Engineer: The target is a Fringe-like glycosyltransferase domain-containing protein from Pancrustacea: MMKRYKFDWLVIADDDTIFSVARLLRLLSCYNPKDSIAIGERYGFRMWDTYHGYQYLTGGAGIVLSAPLVHEIIKPSVCDCPSATTPDDMYLFGLCLFRLGVKPVHSTMFHQARPSDYASAYLALQEPISFHKFWMIDPEVVYDEWFAEADSTLPKLPQHIEL

The starting minibinder is: MSRSRILISIPPEEGDLEIEVIAVGDDGSEEPVAKITLKDGDLTIVLTLDGVTVTVRRKPDLSINLARLISRAILYVQRLRRRRRRRR

Predicted structure:
């Protein structure tokens, strides 16, 4: 299915993940979309268990993938699920990335949770790109508070230098 | 949990941008729900849900707040999908 779409970047998110488009585009301008790149909030699963713990990118915060990496992931037999009960996020964005030799880029600007779930001083030191998990909170209010000012202009996307 | 796939294309023409939002159902079905095109300063937003299509176009001289319009289009589609699930 993804093979029929032309793109540079894929963002995988839940229906209740919200973004600043301007901040997202500014981040993307720092990376070459022809490289194999995965960006998101890195999460640990059972990291206290040295035999079974692993790291993965959490889908709720939004996961950014470059097109070359997406094309590698969807190739037959490259990211085969070991069982029908393995969670797809943890497999694809943890174990499969490890098999492909791709180190995910951790970004503190992507957030699995809502703003009230973080210390205010922590958020004040950053320009958040995403928030998620809007149980009992209106996502429109969060957008207006955290993203609307940043989205008042589109960033200028960098031009590649021609020789 | 239902997912969205956001496809971003940055063509070599300066200032051009294409964003497509694809909703992914629990059965793995893919539904294109928004297409946002910025070309030659013209913003086009096409929203499609349940067979209903709404098109918004903006002139180049009103380009301030383009990112806000794009982000709100994505939020609007997400809100409609959450309401659709609640009716089931």
């Amino acid at each position: 299915m993804m093979k029929r779409y032309k793109f540079d970047w894929l963002v995988i998110a839940d229906d209740d993940t919200i973004f600043s488009v301007a901040r997202l585009l500014r981040l993307l301008s720092c990376y070459n979309p022809k490289d194999s790149i995965a960006i998101g909030e890195r999460y640990g699963f059972r990291m206290w268990d040295t035999y079974h713990g692993y790291q993965y990118l959490t889908g709720g915060a939004g996961i950014v993938l470059s097109a070359p990496l997406v094309h590698e992931i969807i190739k037959p037999s490259v990211c085969d699920c070991p069982s029908a009960t393995t969670p797809d996020d943890m497999y694809l964005f943890g174990l499969c990335l490890f098999r492909l030799g791709v180190k995910p880029v951790h970004s503190t600007m992507f957030h699995q949770a809502r703003p009230s779930d973080y210390a205010s001083a922590y958020l004040a030191l950053q320009e958040p790109i995403s928030f998620h998990k809007f149980w009992m909170i209106d996502p429109e209010v969060v957008y207006d508070e955290w993203f609307a000012e940043a989205d008042s202009t589109l960033p200028k996307l960098p031009q590649h230098i021609e020789l | 949990m239902s997912r969205s796939r956001i496809l971003i294309s940055i063509p070599p023409e300066e200032g051009d941008l294409e964003i497509e939002v694809i909703a992914v159902g629990d059965d793995g079905s893919e539904e294109p729900v928004a297409k946002i095109t910025l070309k030659d300063g013209d913003l086009t937003i096409v929203l499609t849900l349940d067979g209903v299509t709404v098109t918004v176009r903006r002139k180049p001289d009103l380009s301030i707040n383009l990112a806000r319009l794009i982000s709100r289009a994505i939020l609007y589609v997400q809100r409609l999908r959450r309401r659709r699930r609640r009716r089931r």

Analyst: All structures and binding effects here are model predictions, with no experiment behind them.

Engineer: What does Arg68Tyr/Ser71Leu do to the binder?

Analyst: Predicted affinity falls sharply, and the candidate has no reliable placement. In the starting baseline, both helix residues make hydrogen bonds: Arg68 to the backbone of target Ala148 and Asp151, Ser71 to target Val21 and Asp151. Leucine may crowd the small serine's site while removing its hydroxyl, but the changes aren't tested separately.

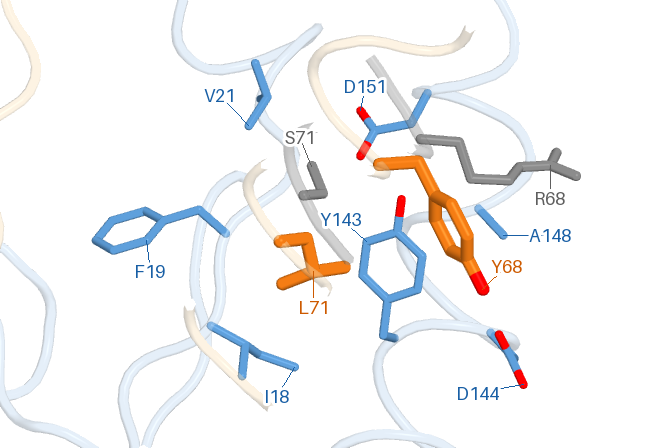
Arg68Tyr/Ser71Leu near target Val21, Tyr143, Ala148 and Asp151, with old side chains gray, new ones orange and target residues blue. The close-ups each come from a single predicted structure, whose polar contacts are dashed; only those that persist from model to model count as bonds in the text.

Engineer: And Ile8Arg/Ile19Val, in the binder's strands?

Analyst: That is computed to be very unfavorable, again without a dependable pose. Ile8 pairs its backbone with target Asp8 and Trp9 and rests against target Leu28, whereas Ile19 only grazes target Val21. Putting a charge on that hydrophobic surface is the likelier problem.

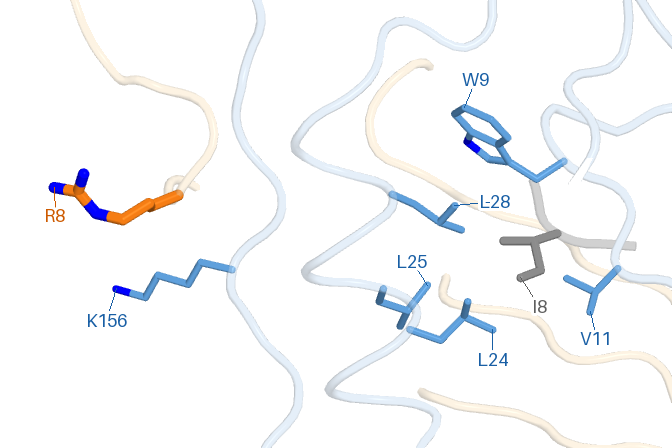
Ile8Arg beside target Trp9, Val11, Leu25 and Leu28.

Engineer: What about Ser4Tyr/Ile6Phe/Ile10Ser/Arg68Leu?

Analyst: Predicted affinity is about level, so the baseline stays. The backbone bonds at binder positions 4, 6 and 10 survive, though Ser10 lacks isoleucine's contact with target Leu157. Leu68 gives up arginine's hydrogen bonds but lies against target Tyr143, Ala148 and Asp151. Arginine therefore seems dispensable there, at least in this combination.

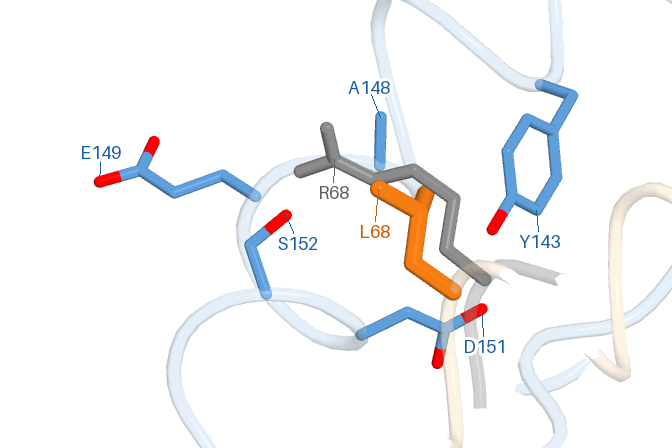
Arg68Leu among target Tyr143, Ala148 and Asp151.

Engineer: How does Ile22Thr fare alone?

Analyst: It brings a large fall in predicted affinity, and the model cannot settle on a pose. Ile22, on the binder's second strand, touches target Tyr5. Smaller, more polar threonine may weaken that contact or the binder's own core.

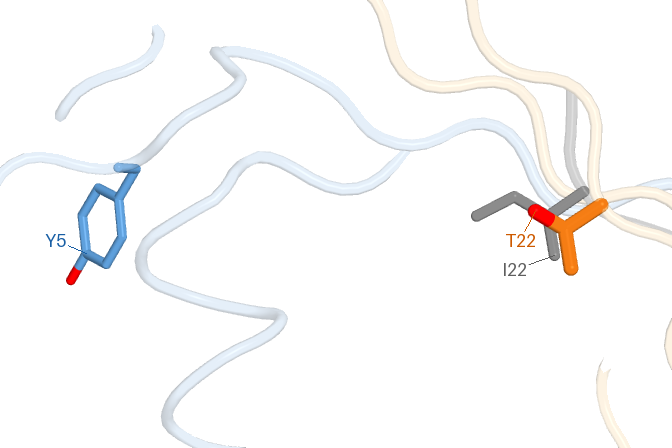
Ile22Thr next to target Tyr5.

Engineer: What comes of Arg5Lys/Gln78Asn?

Analyst: The pair is computed to be strongly unfavorable, leaving the binding mode uncertain. In the baseline, binder Arg5 lies against target Met2 and Leu10, and Gln78 reaches from the helix to the backbone of target Thr17. Asparagine keeps the amide but may be too short for that hydrogen bond, though lysine could share the blame.

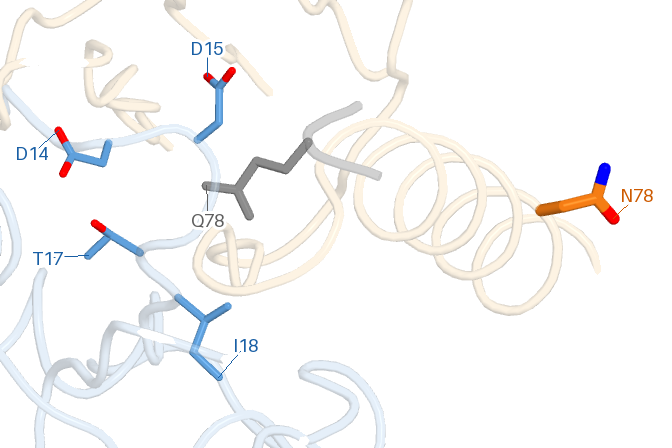
Gln78Asn near target Asp15, Thr17 and Ile18.

Engineer: And Arg81Tyr, further along the helix?

Analyst: Predicted affinity rises, and this becomes the baseline. Arg81 forms a salt bridge with target Asp15; tyrosine simply packs against it, and binder Ser4 loses its hydrogen bond to the same residue. A ring may cover this spot better than a flexible charged chain, but the contacts alone don't explain the gain.

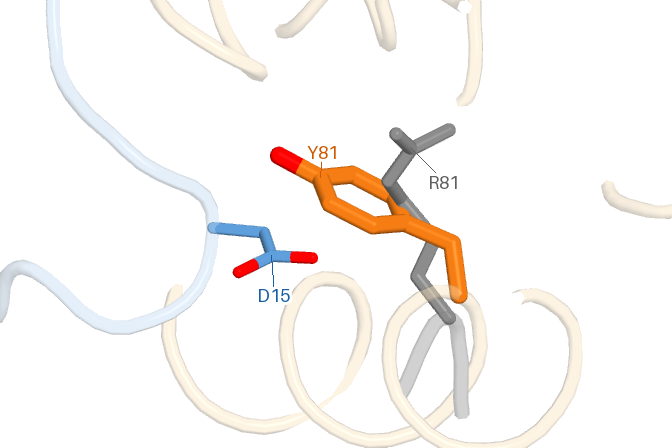
Arg81Tyr beside target Asp15.

Engineer: With Tyr81 in place, what does Ile10Met/Ile22Leu/Ile74Val/Arg82Phe give?

Analyst: A steep fall in predicted affinity. Met10 trades target Leu157 for Leu25 and Leu28, and Leu22 still meets target Tyr5. In the helix, Val74 loses a marginal touch on target Val21, Phe82 cannot make arginine's hydrogen bond to the target Asp15 backbone, and Arg68 lets go of target Ala148. A looser helix may be the cause, but no one change can be singled out.

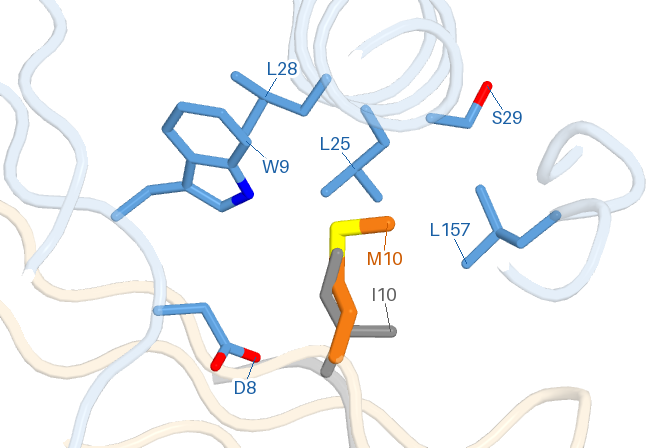
Ile10Met near target Leu25, Leu28 and Leu157.

Engineer: How about Pro11Lys/Ala67Pro?

Analyst: This is computed to be favorable, and both changes join the baseline. Pro11 has no lasting target contact, while Lys11 lies on target Phe7 and forms a salt bridge with target Asp8. Pro67 keeps alanine's contacts with target Asp151 and Leu154 and adds Ala22 and Thr153.

The pose also shifts: the binder's first strand slides along, so Ile6 pairs with target Ala13 instead of Val11, and Arg5 forms salt bridges with target Asp14 and Asp89. Removing a proline can free a strand to pair, and proline often suits the start of a helix, so either change could contribute.

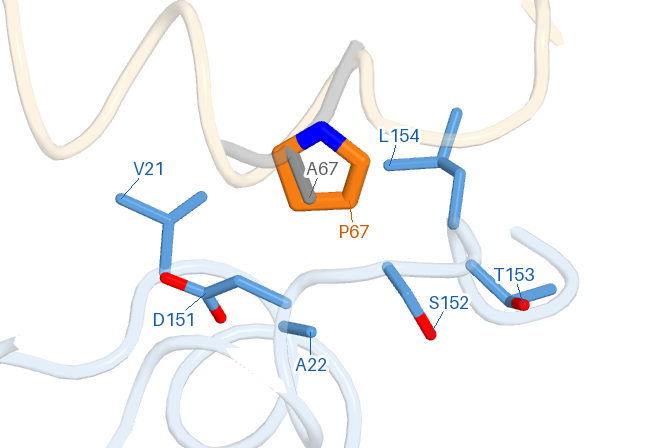
Ala67Pro among target Ala22, Asp151, Thr153 and Leu154.

Engineer: What happens with the reversal Tyr81Arg in this pose?

Analyst: Predicted affinity falls a long way, so tyrosine stays. The salt bridge to target Asp15 returns, but binder Ile6 loses contact with that aspartate, and Ser71 no longer packs against target Val21. Both comparisons at position 81 suggest that the ring is worth more than the charge pair.

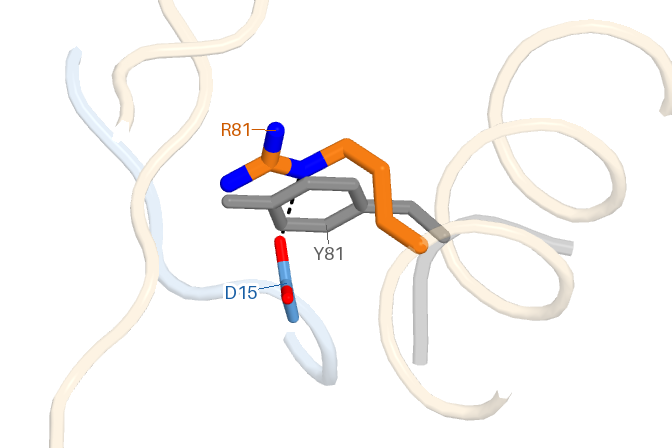
Tyr81Arg beside target Asp15.

Engineer: And Arg3Ser/Ile6Trp/Pro12Gln/Ile64Ser?

Analyst: The set is computed to be favorable and is carried forward. Ser3 replaces a salt bridge to target Asp14 with a hydrogen bond and close packing. Trp6 keeps the backbone pairing with target Ala13 and spreads over Asp14 and Asp15. Gln12 gains a backbone hydrogen bond to target Asp8, plausibly because it has the NH that proline lacks. Ser64, like isoleucine, hardly reaches target Ser152. The credit belongs to the group.

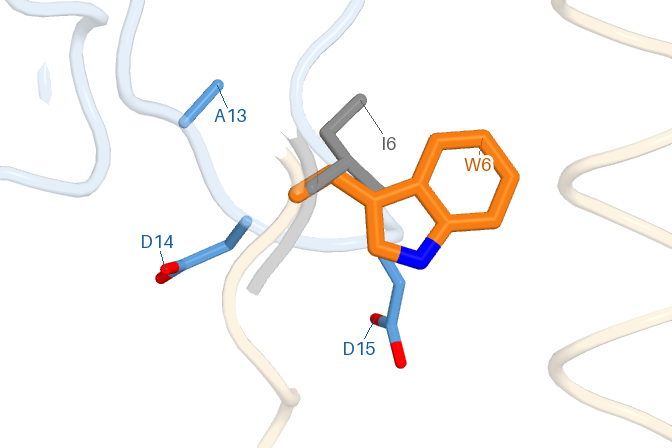
Ile6Trp against target Ala13, Asp14 and Asp15.

Engineer: What does Ser4Tyr do by itself on this baseline?

Analyst: Predicted affinity falls. This loop position keeps its backbone bonds to target Asp15 and adds packing there, but binder Tyr81 loses that aspartate and Ser3 stops packing on target Asp14. The ring may crowd its neighbors. The earlier neutral candidate containing it had other changes and a different strand alignment.

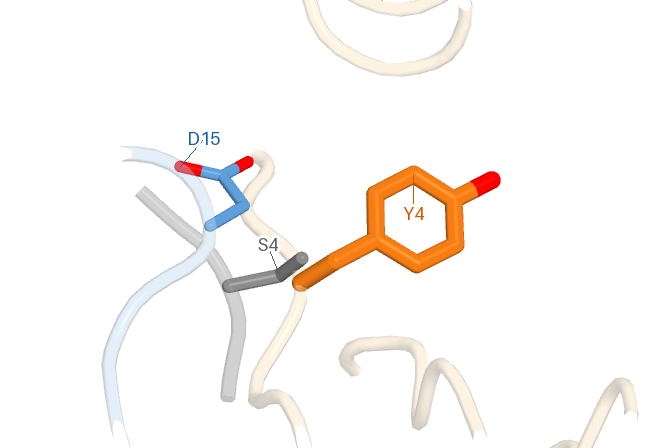
Ser4Tyr next to target Asp15.

Engineer: And Arg5Ser?

Analyst: Predicted affinity is essentially unchanged, and the baseline keeps arginine. Serine gives up the salt bridges to target Asp14 and Asp89 and the packing on target Ile12, only brushing Ala13 and Asp14. Those charge pairs apparently add little, perhaps because water competes for them.

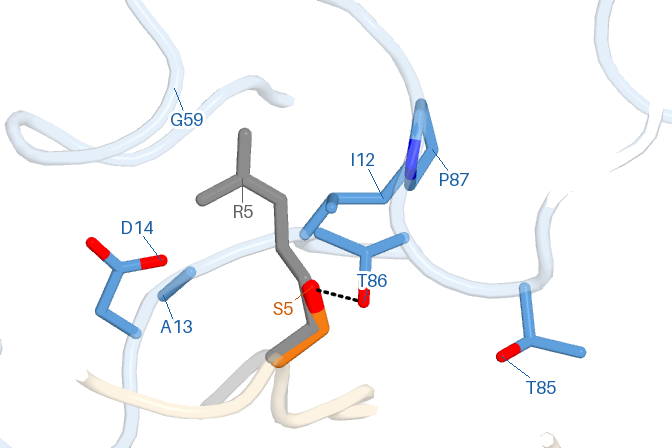
Arg5Ser near target Ile12, Ala13 and Asp14.

Engineer: Where does Ile8Gly/Ile10Val/Lys11Glu/Ile70Val land?

Analyst: It is computed to be highly unfavorable. The strand's backbone pairing persists, but Gly8 loses target Phe19 and Val10 no longer reaches target Leu28. Glu11 swaps a hydrogen bond to the target Tyr5 backbone for a salt bridge with target Lys6, while Val70 still meets target Val21. Lost hydrophobic packing is a plausible cause, along with glycine's flexibility.

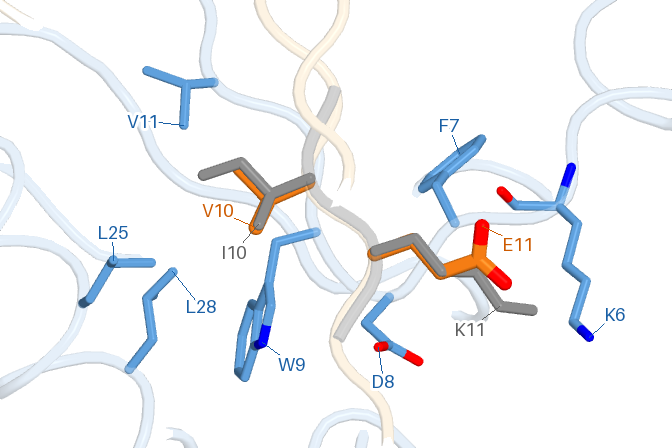
Ile10Val/Lys11Glu near target Lys6, Phe7, Trp9 and Leu28.

Engineer: What about Arg68Gln/Gln78Tyr in the helix?

Analyst: Here predicted affinity falls. Gln68 retains the hydrogen bonds but packs less widely, losing that contact with target Ala148 and Ser152. Tyr78 lies on target Asp15 and Asp16 without glutamine's bond to the Thr17 backbone, and binder Leu75 leaves target Ile18. Both replacements of Gln78 appear in unfavorable candidates, which hints that its reach and amide matter, though neither comes alone.

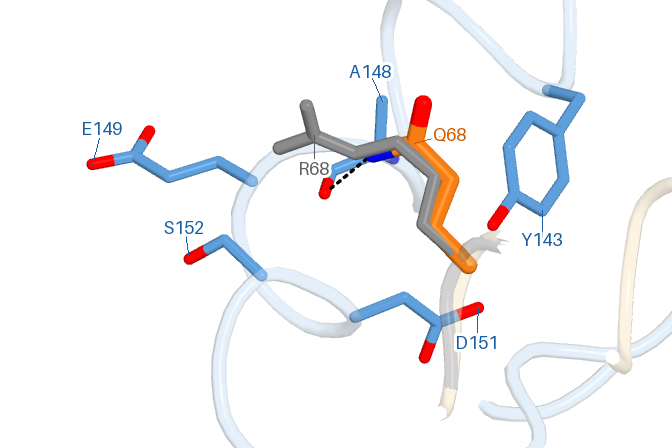
Arg68Gln near target Tyr143, Ala148, Asp151 and Ser152.

Engineer: How does Glu20Val/Pro32Glu compare?

Analyst: It is computed to be unfavorable. Neither original strand residue holds a steady target contact, whereas Val20 packs against target Tyr5 and Glu32 hydrogen-bonds to it. Binder Ile22 and Glu30 also pick up target Met1. These added contacts don't account for the decline.

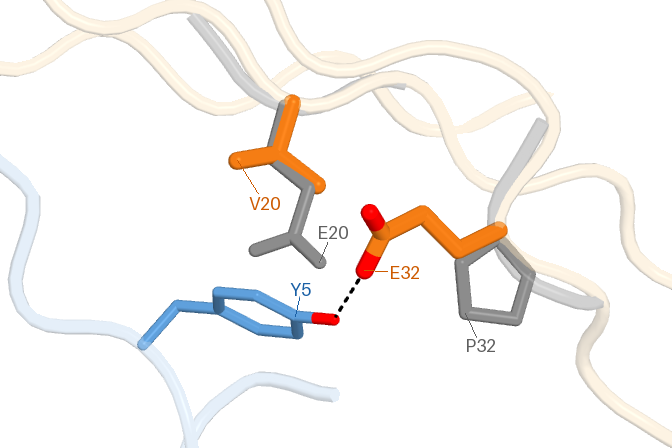
Glu20Val/Pro32Glu around target Tyr5.

Engineer: And Ser4His/Trp6Gln/Asp50Ala/Ile70Val?

Analyst: Predicted affinity falls relative to the baseline. His4 retains only part of serine's backbone bonding to target Asp15, and Gln6 loses tryptophan's packing on target Asp14. Position 50 stays off the interface, and Val70 keeps target Val21. A poorer fit around the two aspartates may be responsible, though the changes can't be separated.

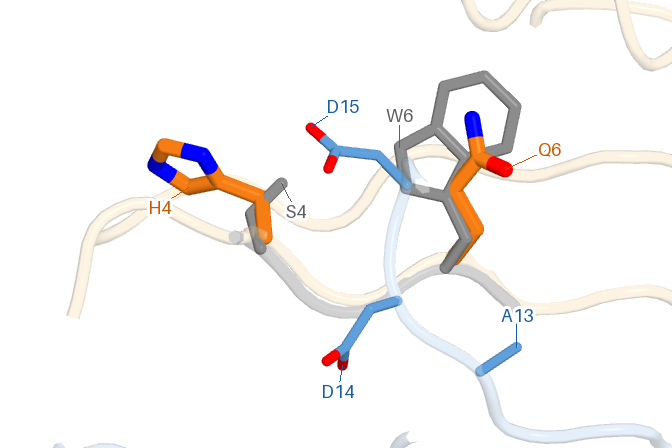
Trp6Gln/Ser4His near target Ala13, Asp14 and Asp15.

Engineer: Which design comes out best overall?

Analyst: The one carrying Arg3Ser/Ile6Trp/Pro11Lys/Pro12Gln/Ile64Ser/Ala67Pro/Arg81Tyr. Its predicted affinity is far above the start's, and its interface is modelled with confidence.

Its sequence is: MSSSRWLISIKQEEGDLEIEVIAVGDDGSEEPVAKITLKDGDLTIVLTLDGVTVTVRRKPDLSSNLPRLISRAILYVQRLYRRRRRRR

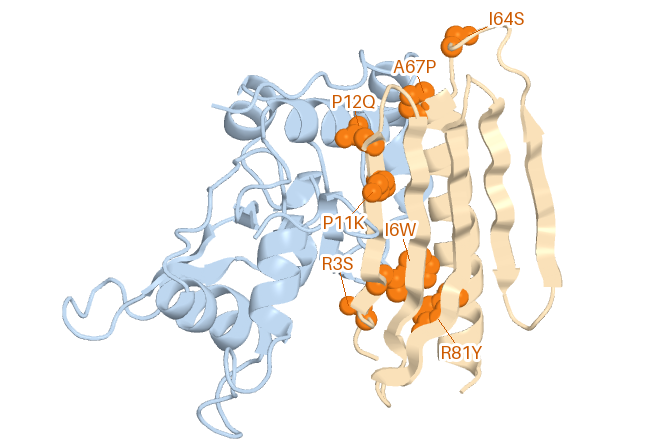
The whole final complex, with the target pale blue, the binder pale orange and side chains that differ from the start as orange spheres.

Engineer: What does this target want from a binder?

Analyst: The predictions favor a strand that pairs with the target's backbone from Asp8 to Asp15, with a helix alongside. On the strand, they favor substantial hydrophobic side chains, Ile8 against target Phe19 and Ile10 against target Leu28, and residues other than proline at 11 and 12. In the helix, the best design sets Pro67 and Ile70 against target Val21, Leu75 against target Ile18 and Tyr143, and polar Ser71 and Gln78 where they can hydrogen-bond to the target backbone.

Around target Asp14 and Asp15, the predictions favor small Ser3 and Ser4 with aromatic Trp6 and Tyr81. Opposite charge is no guarantee, since Arg5 is replaceable and arginine at 81 does worse than tyrosine.

The clearest things to avoid are Arg81, threonine at 22 and, in the final pose, tyrosine at 4. Charge or glycine at 8, bulk at 71 and replacing Gln78 also look unfavorable, though that evidence comes only from combined changes.